# Side-chain changes in a nanobody against an outer membrane lipoprotein-sorting protein

The surface covered by the nanobody lay mostly on β-strands of the target, an outer membrane lipoprotein-sorting protein from an Acidobacteriota bacterium. It mixed aromatic and aliphatic side chains with many charged ones. The binder's three CDR loops lay against these strands, while its framework met an adjoining target loop.

Target sequence: MTCAGTFRALAAAAVLGLGLAGDVPAQAQQKRDLSPDEVIRAFAAKESEFYQAWKQYTYRQIGEIRIVSYNGMPTRERLTLVSDVIFHDDGTREVKLVQKRGELRSVGWTTQDTDVINNLQPFALTAEELPRYNLKYEGKERVDELNCYVFSVKPKSTKGVDLGRYFDGKIWVDDTDLQIVRTVGRPVPQGSNNKFPEFETIRQVIDNQYWFPTWTHADDRLHFGGATAHVEETITYEQYKRFGSKATIDFSTTPADTPPKKPPEKPE

Starting nanobody: QVQLVESGGGLVRTGGSLRLSCAASGSTSPLVIWKWYRQAPGLQREWIATIKRIGSKKYASSVEGRFTGSRENEETVYLYLNNLEPEDTAVYYCEVWLLRSFDFYWGQGTQVTVSS

Residues are numbered sequentially along each chain, without an antibody numbering scheme. All structures and outcomes here were computed, and none was tested experimentally. Each variant was built on and compared with the current lead, initially the starting nanobody.

## S29N+G55A

The binder's Ser29, in CDR1, had no stable contact with the target, and Gly55, in CDR2, grazed target Arg182 and Glu200. The S29N+G55A variant was predicted to lose affinity.

Asn29 remained out of contact, Ala55 only brushed Arg182, and the binder shifted. The CDR2 loop may need the flexibility of glycine, though the paired changes could not be separated. Neither was kept.

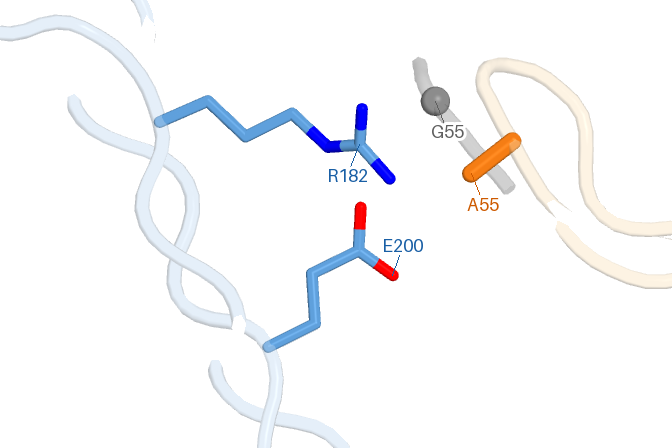
G55A near target Arg182 and Glu200, with the old side chain gray, the new one orange and target residues blue. The close-ups each come from a single predicted structure, whose polar contacts are dashed; some don't hold up in repeat predictions, and the text doesn't count them.

## S56K+D103S

In the binder, CDR2 Ser56 hydrogen-bonded to target Arg182 and Glu200, while CDR3 Asp103 lightly touched target Arg78. For S56K+D103S, the predicted binding verdict was strongly unfavorable.

Lys56 made neither hydrogen bond, Ser103 had no lasting contact, and the binder moved. A long, positive side chain probably fitted poorly beside Arg182, where a small hydroxyl had served both partners. The variant was dropped.

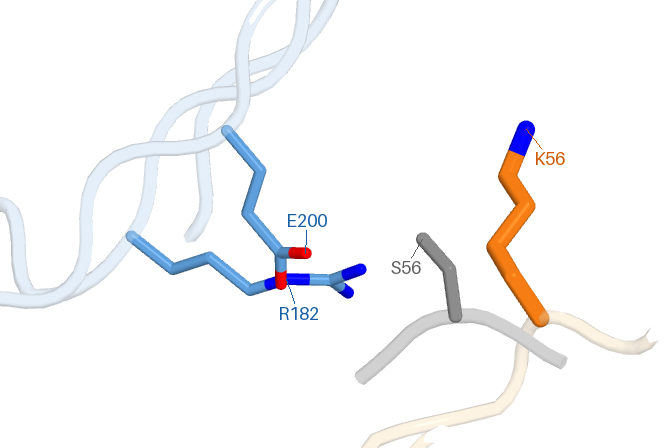
S56K beside target Arg182 and Glu200.

## G55F+F102K

The binder's Gly55 sat at the margin of target Arg182 and Glu200. Its CDR3 Phe102 lay against target Glu64, Ile65 and Arg78, making backbone hydrogen bonds to Glu64 and Arg78. With G55F+F102K, predicted binding went down sharply.

No reliable bound arrangement emerged, so the new contacts were unknown. Crowding at position 55 and the loss of a hydrophobic side chain at 102 were both plausible causes. The current lead stood.

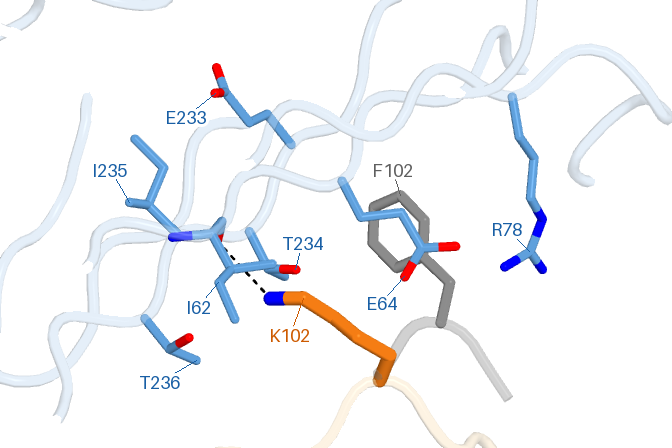
F102K with nearby target residues including Ile62, Glu64 and Arg78.

## K52F+I54Y

Binder Lys52, in CDR2, formed a salt bridge with target Glu200, packed against Trp215 and His217, and hydrogen-bonded to His217. Nearby Ile54 rested on target Asp144 and Ile202. Under K52F+I54Y, modelled binding was worse.

Phe52 kept the packing but could make neither polar interaction, and Tyr54 met Ile202 and Trp215 in a shifted pose. Lysine probably suited this site because it offers both a hydrocarbon stem and a charged tip. Both changes were discarded.

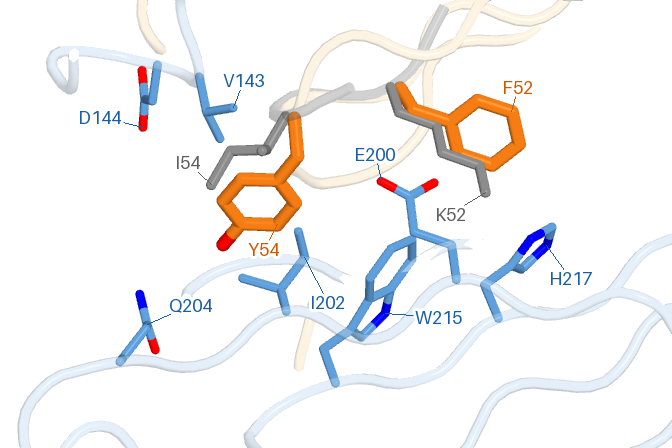
K52F+I54Y among target Asp144, Glu200, Ile202, Trp215 and His217.

## L99F+S101D

In the binder's CDR3, Leu99 packed against target Trp215 and Thr236, and Ser101 skimmed target Glu64. With L99F+S101D, the binder's predicted hold loosened.

Phe99 found the same partners as leucine, Asp101 made no persistent contact, and the pose changed. The larger ring added no partner, and an acid near Glu64 may have been repelled. Neither change was carried forward.

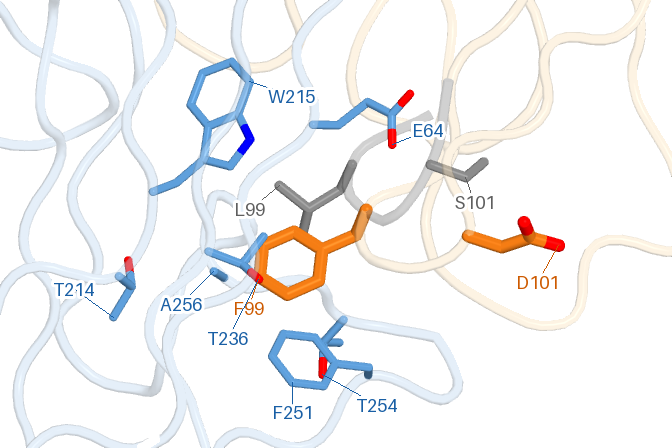
L99F+S101D near target Glu64, Trp215 and Thr236.

## S29W+R53I

Binder Ser29 had no regular partner, and CDR2 Arg53 made only glancing contact with target Asp144. The S29W+R53I variant was predicted to keep about the affinity of the current lead.

Neither new side chain engaged the target steadily. The binder shifted, and its Val32 left target Trp215. Positions 29 and 53 apparently contributed little in this design, which remained the current lead.

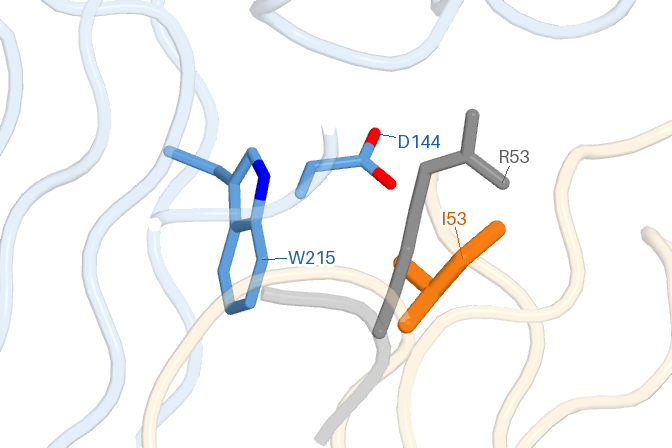
R53I near target Asp144 and Trp215.

## W34A+L99R

The binder's CDR1 Trp34 made no steady target contact, while Leu99 lay on target Trp215 and Thr236. For W34A+L99R, the computed binding verdict was favorable.

Arg99 hydrogen-bonded to the backbone of target Tyr237, and Ala34 stayed out of contact. As the binder resettled, its Trp97 gained packing on target Glu64 and its Phe102 on target Ile62. Arginine's reach may have helped, but removing the bulky Trp34 could also have repositioned the loops. The variant became the current lead.

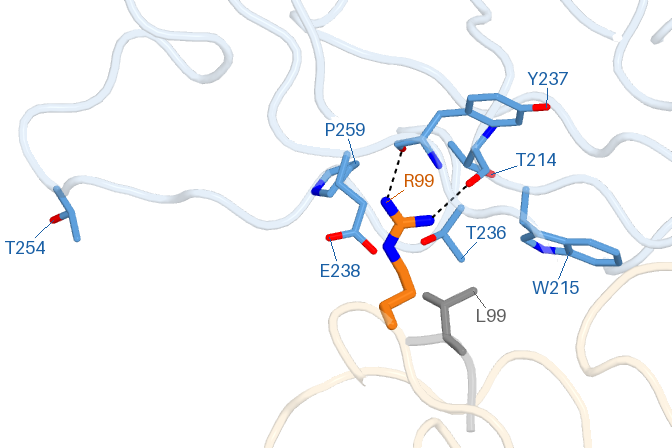
L99R beside target Trp215, Thr236, Tyr237 and Glu238.

## G55A+R99K

Binder Gly55 now brushed target Arg182, Glu200 and Ile202, and Arg99 bonded to the backbone of target Tyr237. With G55A+R99K, predicted binding fell steeply.

Lys99 hydrogen-bonded to target Gln204 instead. Ala55 had no steady contact, and its neighbor Ser56 lost a backbone hydrogen bond to target Glu200. Every variant replacing Gly55 had fared worse, which suggested a need for glycine, although the lysine may have shared responsibility. The pair was rejected.

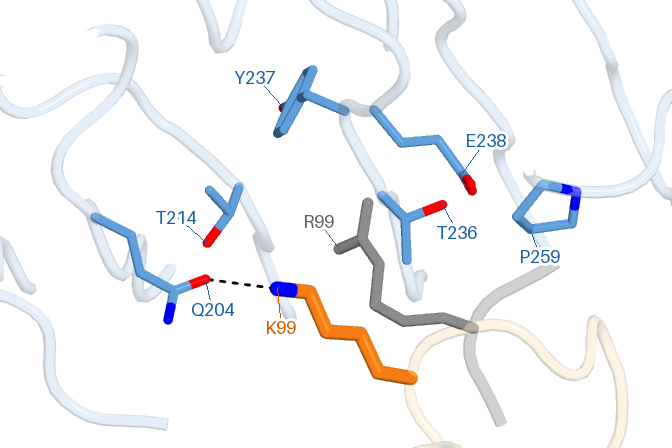
R99K near target Gln204, Thr214 and Tyr237.

## K35R+S101Y

The binder's CDR1 Lys35 formed a salt bridge with target Glu232, close to the like charge of target Arg66. Its Ser101 grazed target Ile62. Under K35R+S101Y, binding was predicted to be much worse.

The complex could not be modelled with confidence, leaving the cause uncertain. A bulkier positive group may have been hard to fit beside Arg66, or tyrosine may have crowded CDR3. The current lead was retained.

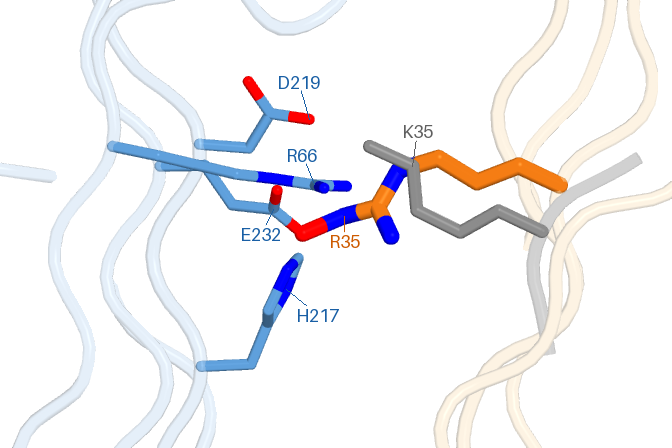
K35R near target Arg66, His217, Asp219 and Glu232.

## I54L+D103E

Binder Ile54 packed against target Asp144 and Ile202. Asp103 formed a salt bridge with target Arg78 but also sat near the negative charge of target Glu64. With I54L+D103E, the modelled hold on the target tightened.

Leu54 kept both partners, reached target Leu146 and Gln204, and made a backbone hydrogen bond to Asp144. Binder Arg53 gained a salt bridge with target Glu145, while Glu103 only skimmed Glu64 and Arg78. Leucine's different branching may have seated CDR2 better, and repulsion from Glu64 may have eased. Both changes entered the current lead.

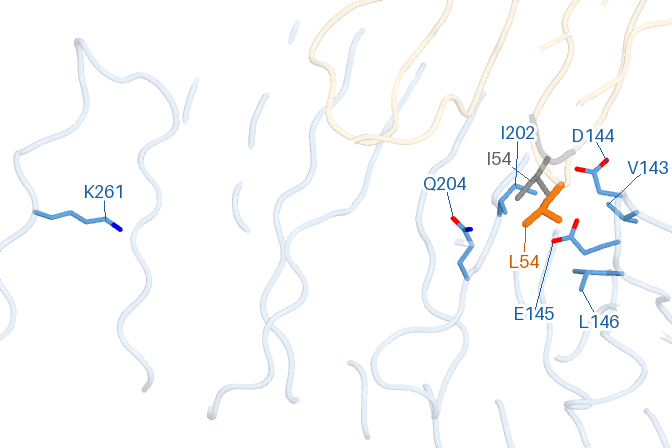
I54L among target Asp144, Leu146, Ile202 and Gln204.

## R100K+F102L

In the binder's CDR3, Arg100 packed against target Glu238 and formed a salt bridge with it, while Phe102 rested on target Ile62 and Val82. The R100K+F102L variant was expected to roughly match the current lead in affinity.

Lys100 kept the packing without the salt bridge, and Leu102 met target Ile62 and Thr80. Neither that bridge nor an aromatic ring at 102 seemed essential. The changes were not adopted.

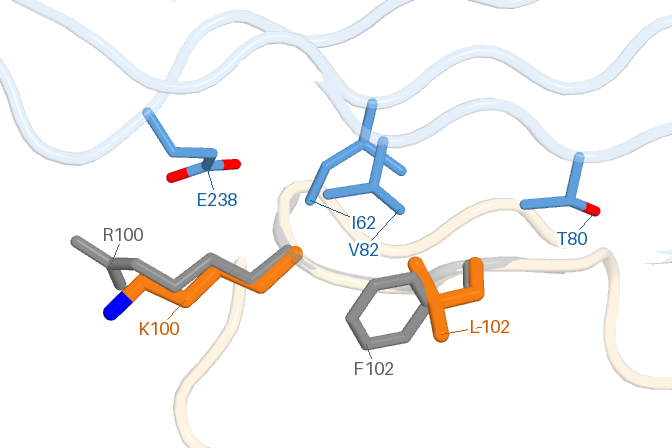
R100K+F102L against target Ile62, Thr80, Val82 and Glu238.

## T28I+W97L

The binder's CDR1 Thr28 had no consistent contact, whereas CDR3 Trp97 spanned target Glu64, Thr234 and Thr236. For T28I+W97L, the predicted verdict on binding was heavily unfavorable.

Leu97 scarcely reached Thr234, and Ile28 found no partner. Binder Arg99 and Arg100 also lost their polar links to target Tyr237 and Glu238. The broad indole probably both covered the strands and braced CDR3, although its replacement was not tested alone. The variant was set aside.

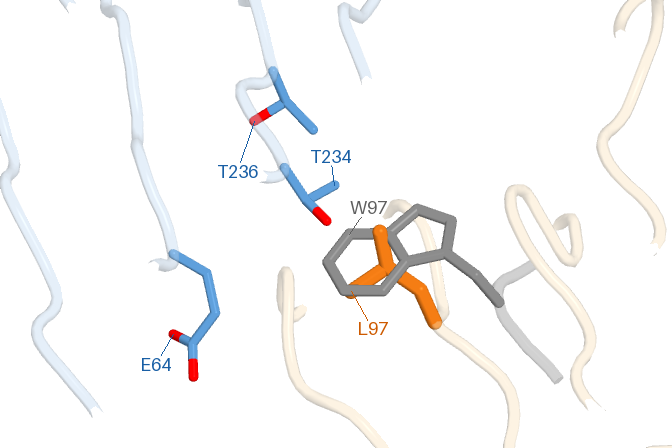
W97L over target Glu64, Thr234 and Thr236.

## R99A+F104Y

Binder Arg99 packed against target Thr214 and bonded to the Tyr237 backbone, while CDR3 Phe104 lay on target Arg66 and Glu232. With R99A+F104Y, predicted binding stayed about level.

Ala99 merely brushed target Glu238. Tyr104 packed against target Glu64 and Arg66 and added hydrogen bonds to Glu232 and Thr234. Either these offset the loss of arginine, or Arg99 mattered less than its contacts suggested. The current lead did not change.

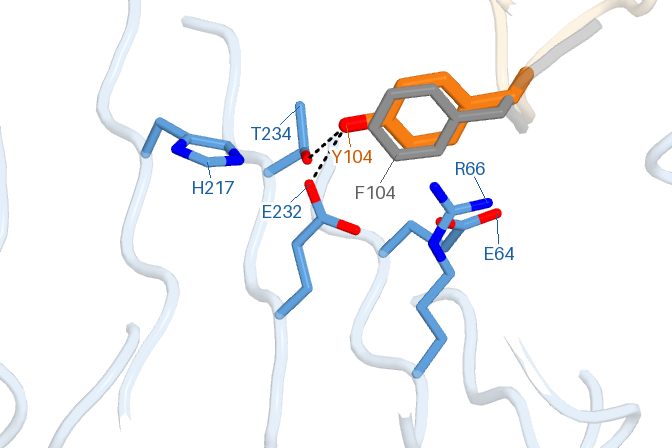
F104Y among target Glu64, Arg66, Glu232 and Thr234.

## R99P+F104Y

The binder again began with Arg99 at target Thr214 and Tyr237, and Phe104 at target Arg66 and Glu232. Under R99P+F104Y, computed binding was worse.

Pro99 rested on target Thr236, and Tyr104 hydrogen-bonded to Arg66 instead of Glu232 and Thr234. This variant differed from the previous one only at position 99, so proline was the poorer choice than alanine, perhaps because its rigid ring constrained CDR3. It was not kept.

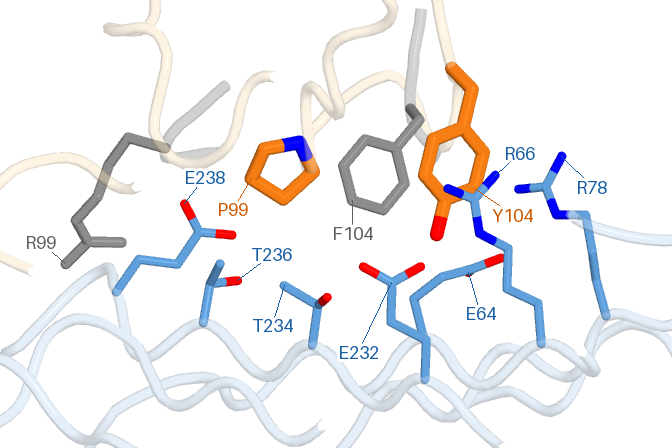
R99P+F104Y near target Glu64, Arg66, Arg78 and Thr236.

## R53F+F102I

Binder Arg53 formed salt bridges with target Asp144 and Glu145, and Phe102 packed against target Ile62 and Val82. With R53F+F102I, the binder's hold was predicted to tighten.

Phe53 gave up those bridges and made a backbone hydrogen bond to target Trp215, while Ile102 stayed on Ile62. Binder Arg99 and Arg100 gained hydrogen bonds involving the backbone, with target Thr214 and Glu238 respectively, though Arg100 lost its salt bridge. Better seating of the loops may have outweighed the lost charge pairs, but neither change could be credited alone. This variant became the current lead.

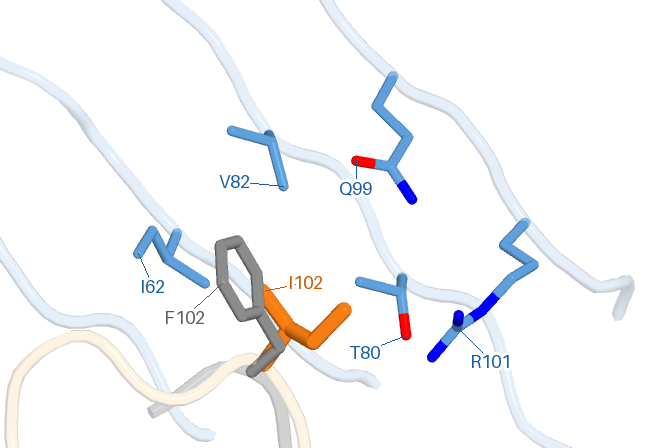
F102I near target Ile62, Thr80 and Val82.

## K52S+L54M

Binder Lys52 still engaged target Glu200, Trp215 and His217, and Leu54 lay against target Val143, Asp144 and Ile202. The K52S+L54M variant was predicted to lose a great deal of affinity.

Met54 preserved leucine's packing and added a backbone hydrogen bond to Asp144, but Ser52 retained only Trp215. As with K52F, the salt bridge to Glu200 and the hydrogen bond to His217 disappeared, making the lysine's removal the likelier cause. Both changes were left behind.

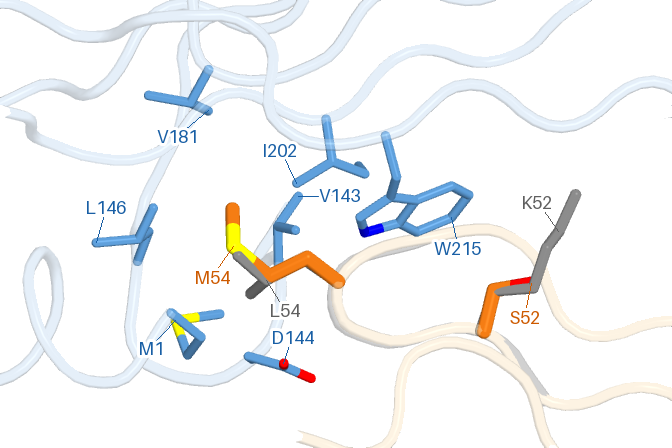
K52S+L54M near target Val143, Asp144, Ile202 and Trp215.

## E95Q+R99I

The binder's CDR3 Glu95 formed a salt bridge with target Arg66. Arg99 bonded to the backbones of target Thr214 and Tyr237 and packed against Glu238. For E95Q+R99I, the modelled binding verdict was markedly unfavorable.

Gln95 only grazed target Pro74, Ile99 settled on target Trp215, and the binder shifted. Since an earlier variant had tolerated alanine at 99, losing the acid opposite Arg66 was a plausible cause, though isoleucine may also have contributed. The current lead stood.

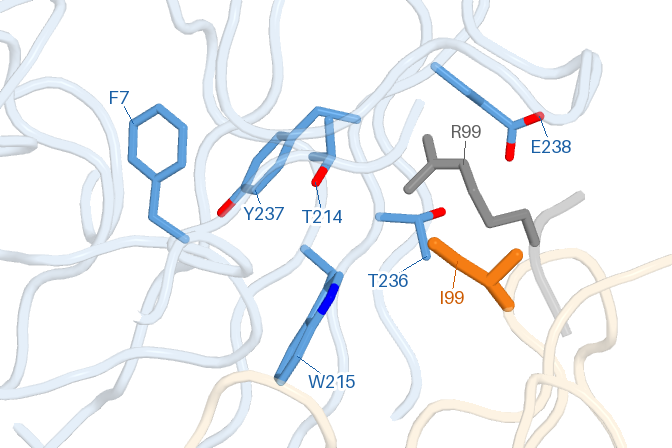
R99I near target Thr214, Trp215, Tyr237 and Glu238.

## The final design and the target's preferences

The best design carried W34A+R53F+I54L+L99R+F102I+D103E. It was predicted to bind far better than the starting nanobody, with a confidently modelled interface.

Final nanobody: QVQLVESGGGLVRTGGSLRLSCAASGSTSPLVIAKWYRQAPGLQREWIATIKFLGSKKYASSVEGRFTGSRENEETVYLYLNNLEPEDTAVYYCEVWLRRSIEFYWGQGTQVTVSS

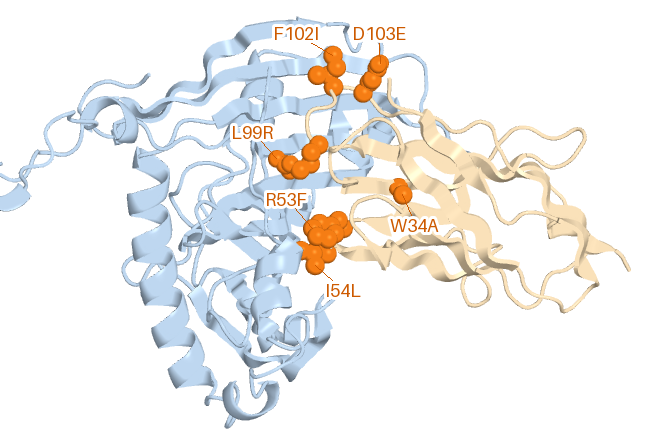
The final complex, with the target pale blue, the binder pale orange and side chains that differ from the start shown as orange spheres.

Because changes came in pairs, most preferences were inferred. In CDR2, the predictions favored Lys52 against target Glu200, Trp215 and His217, followed by Phe53, a leucine at 54 against target Val143, Asp144 and Ile202, glycine at 55, and a small hydroxyl at 56 for Glu200.

Elsewhere in the binder, they favored Lys35 and Glu95 as opposite charges to target Glu232 and Arg66, and the broad ring of Trp97 across target Glu64, Thr234 and Thr236. A hydrophobic residue at 102 suited target Ile62, and an aromatic one at 104 suited target Arg66. Arg99 reached the target backbone but was replaceable by alanine alongside Tyr104. Framework Tyr37, Arg45, Trp47 and Trp106, never varied, held the target loop from Asn71 to Pro74.

The predictions argued against replacing Lys52 or Gly55, shrinking Trp97, neutralizing Glu95, enlarging Lys35, or placing lysine at 56 or 102 or proline at 99. The binder's salt bridges to target Asp144, Glu145 and Glu238 appeared expendable, whereas every variant that replaced a charged partner of Glu200, Glu232 or Arg66 was predicted to bind worse.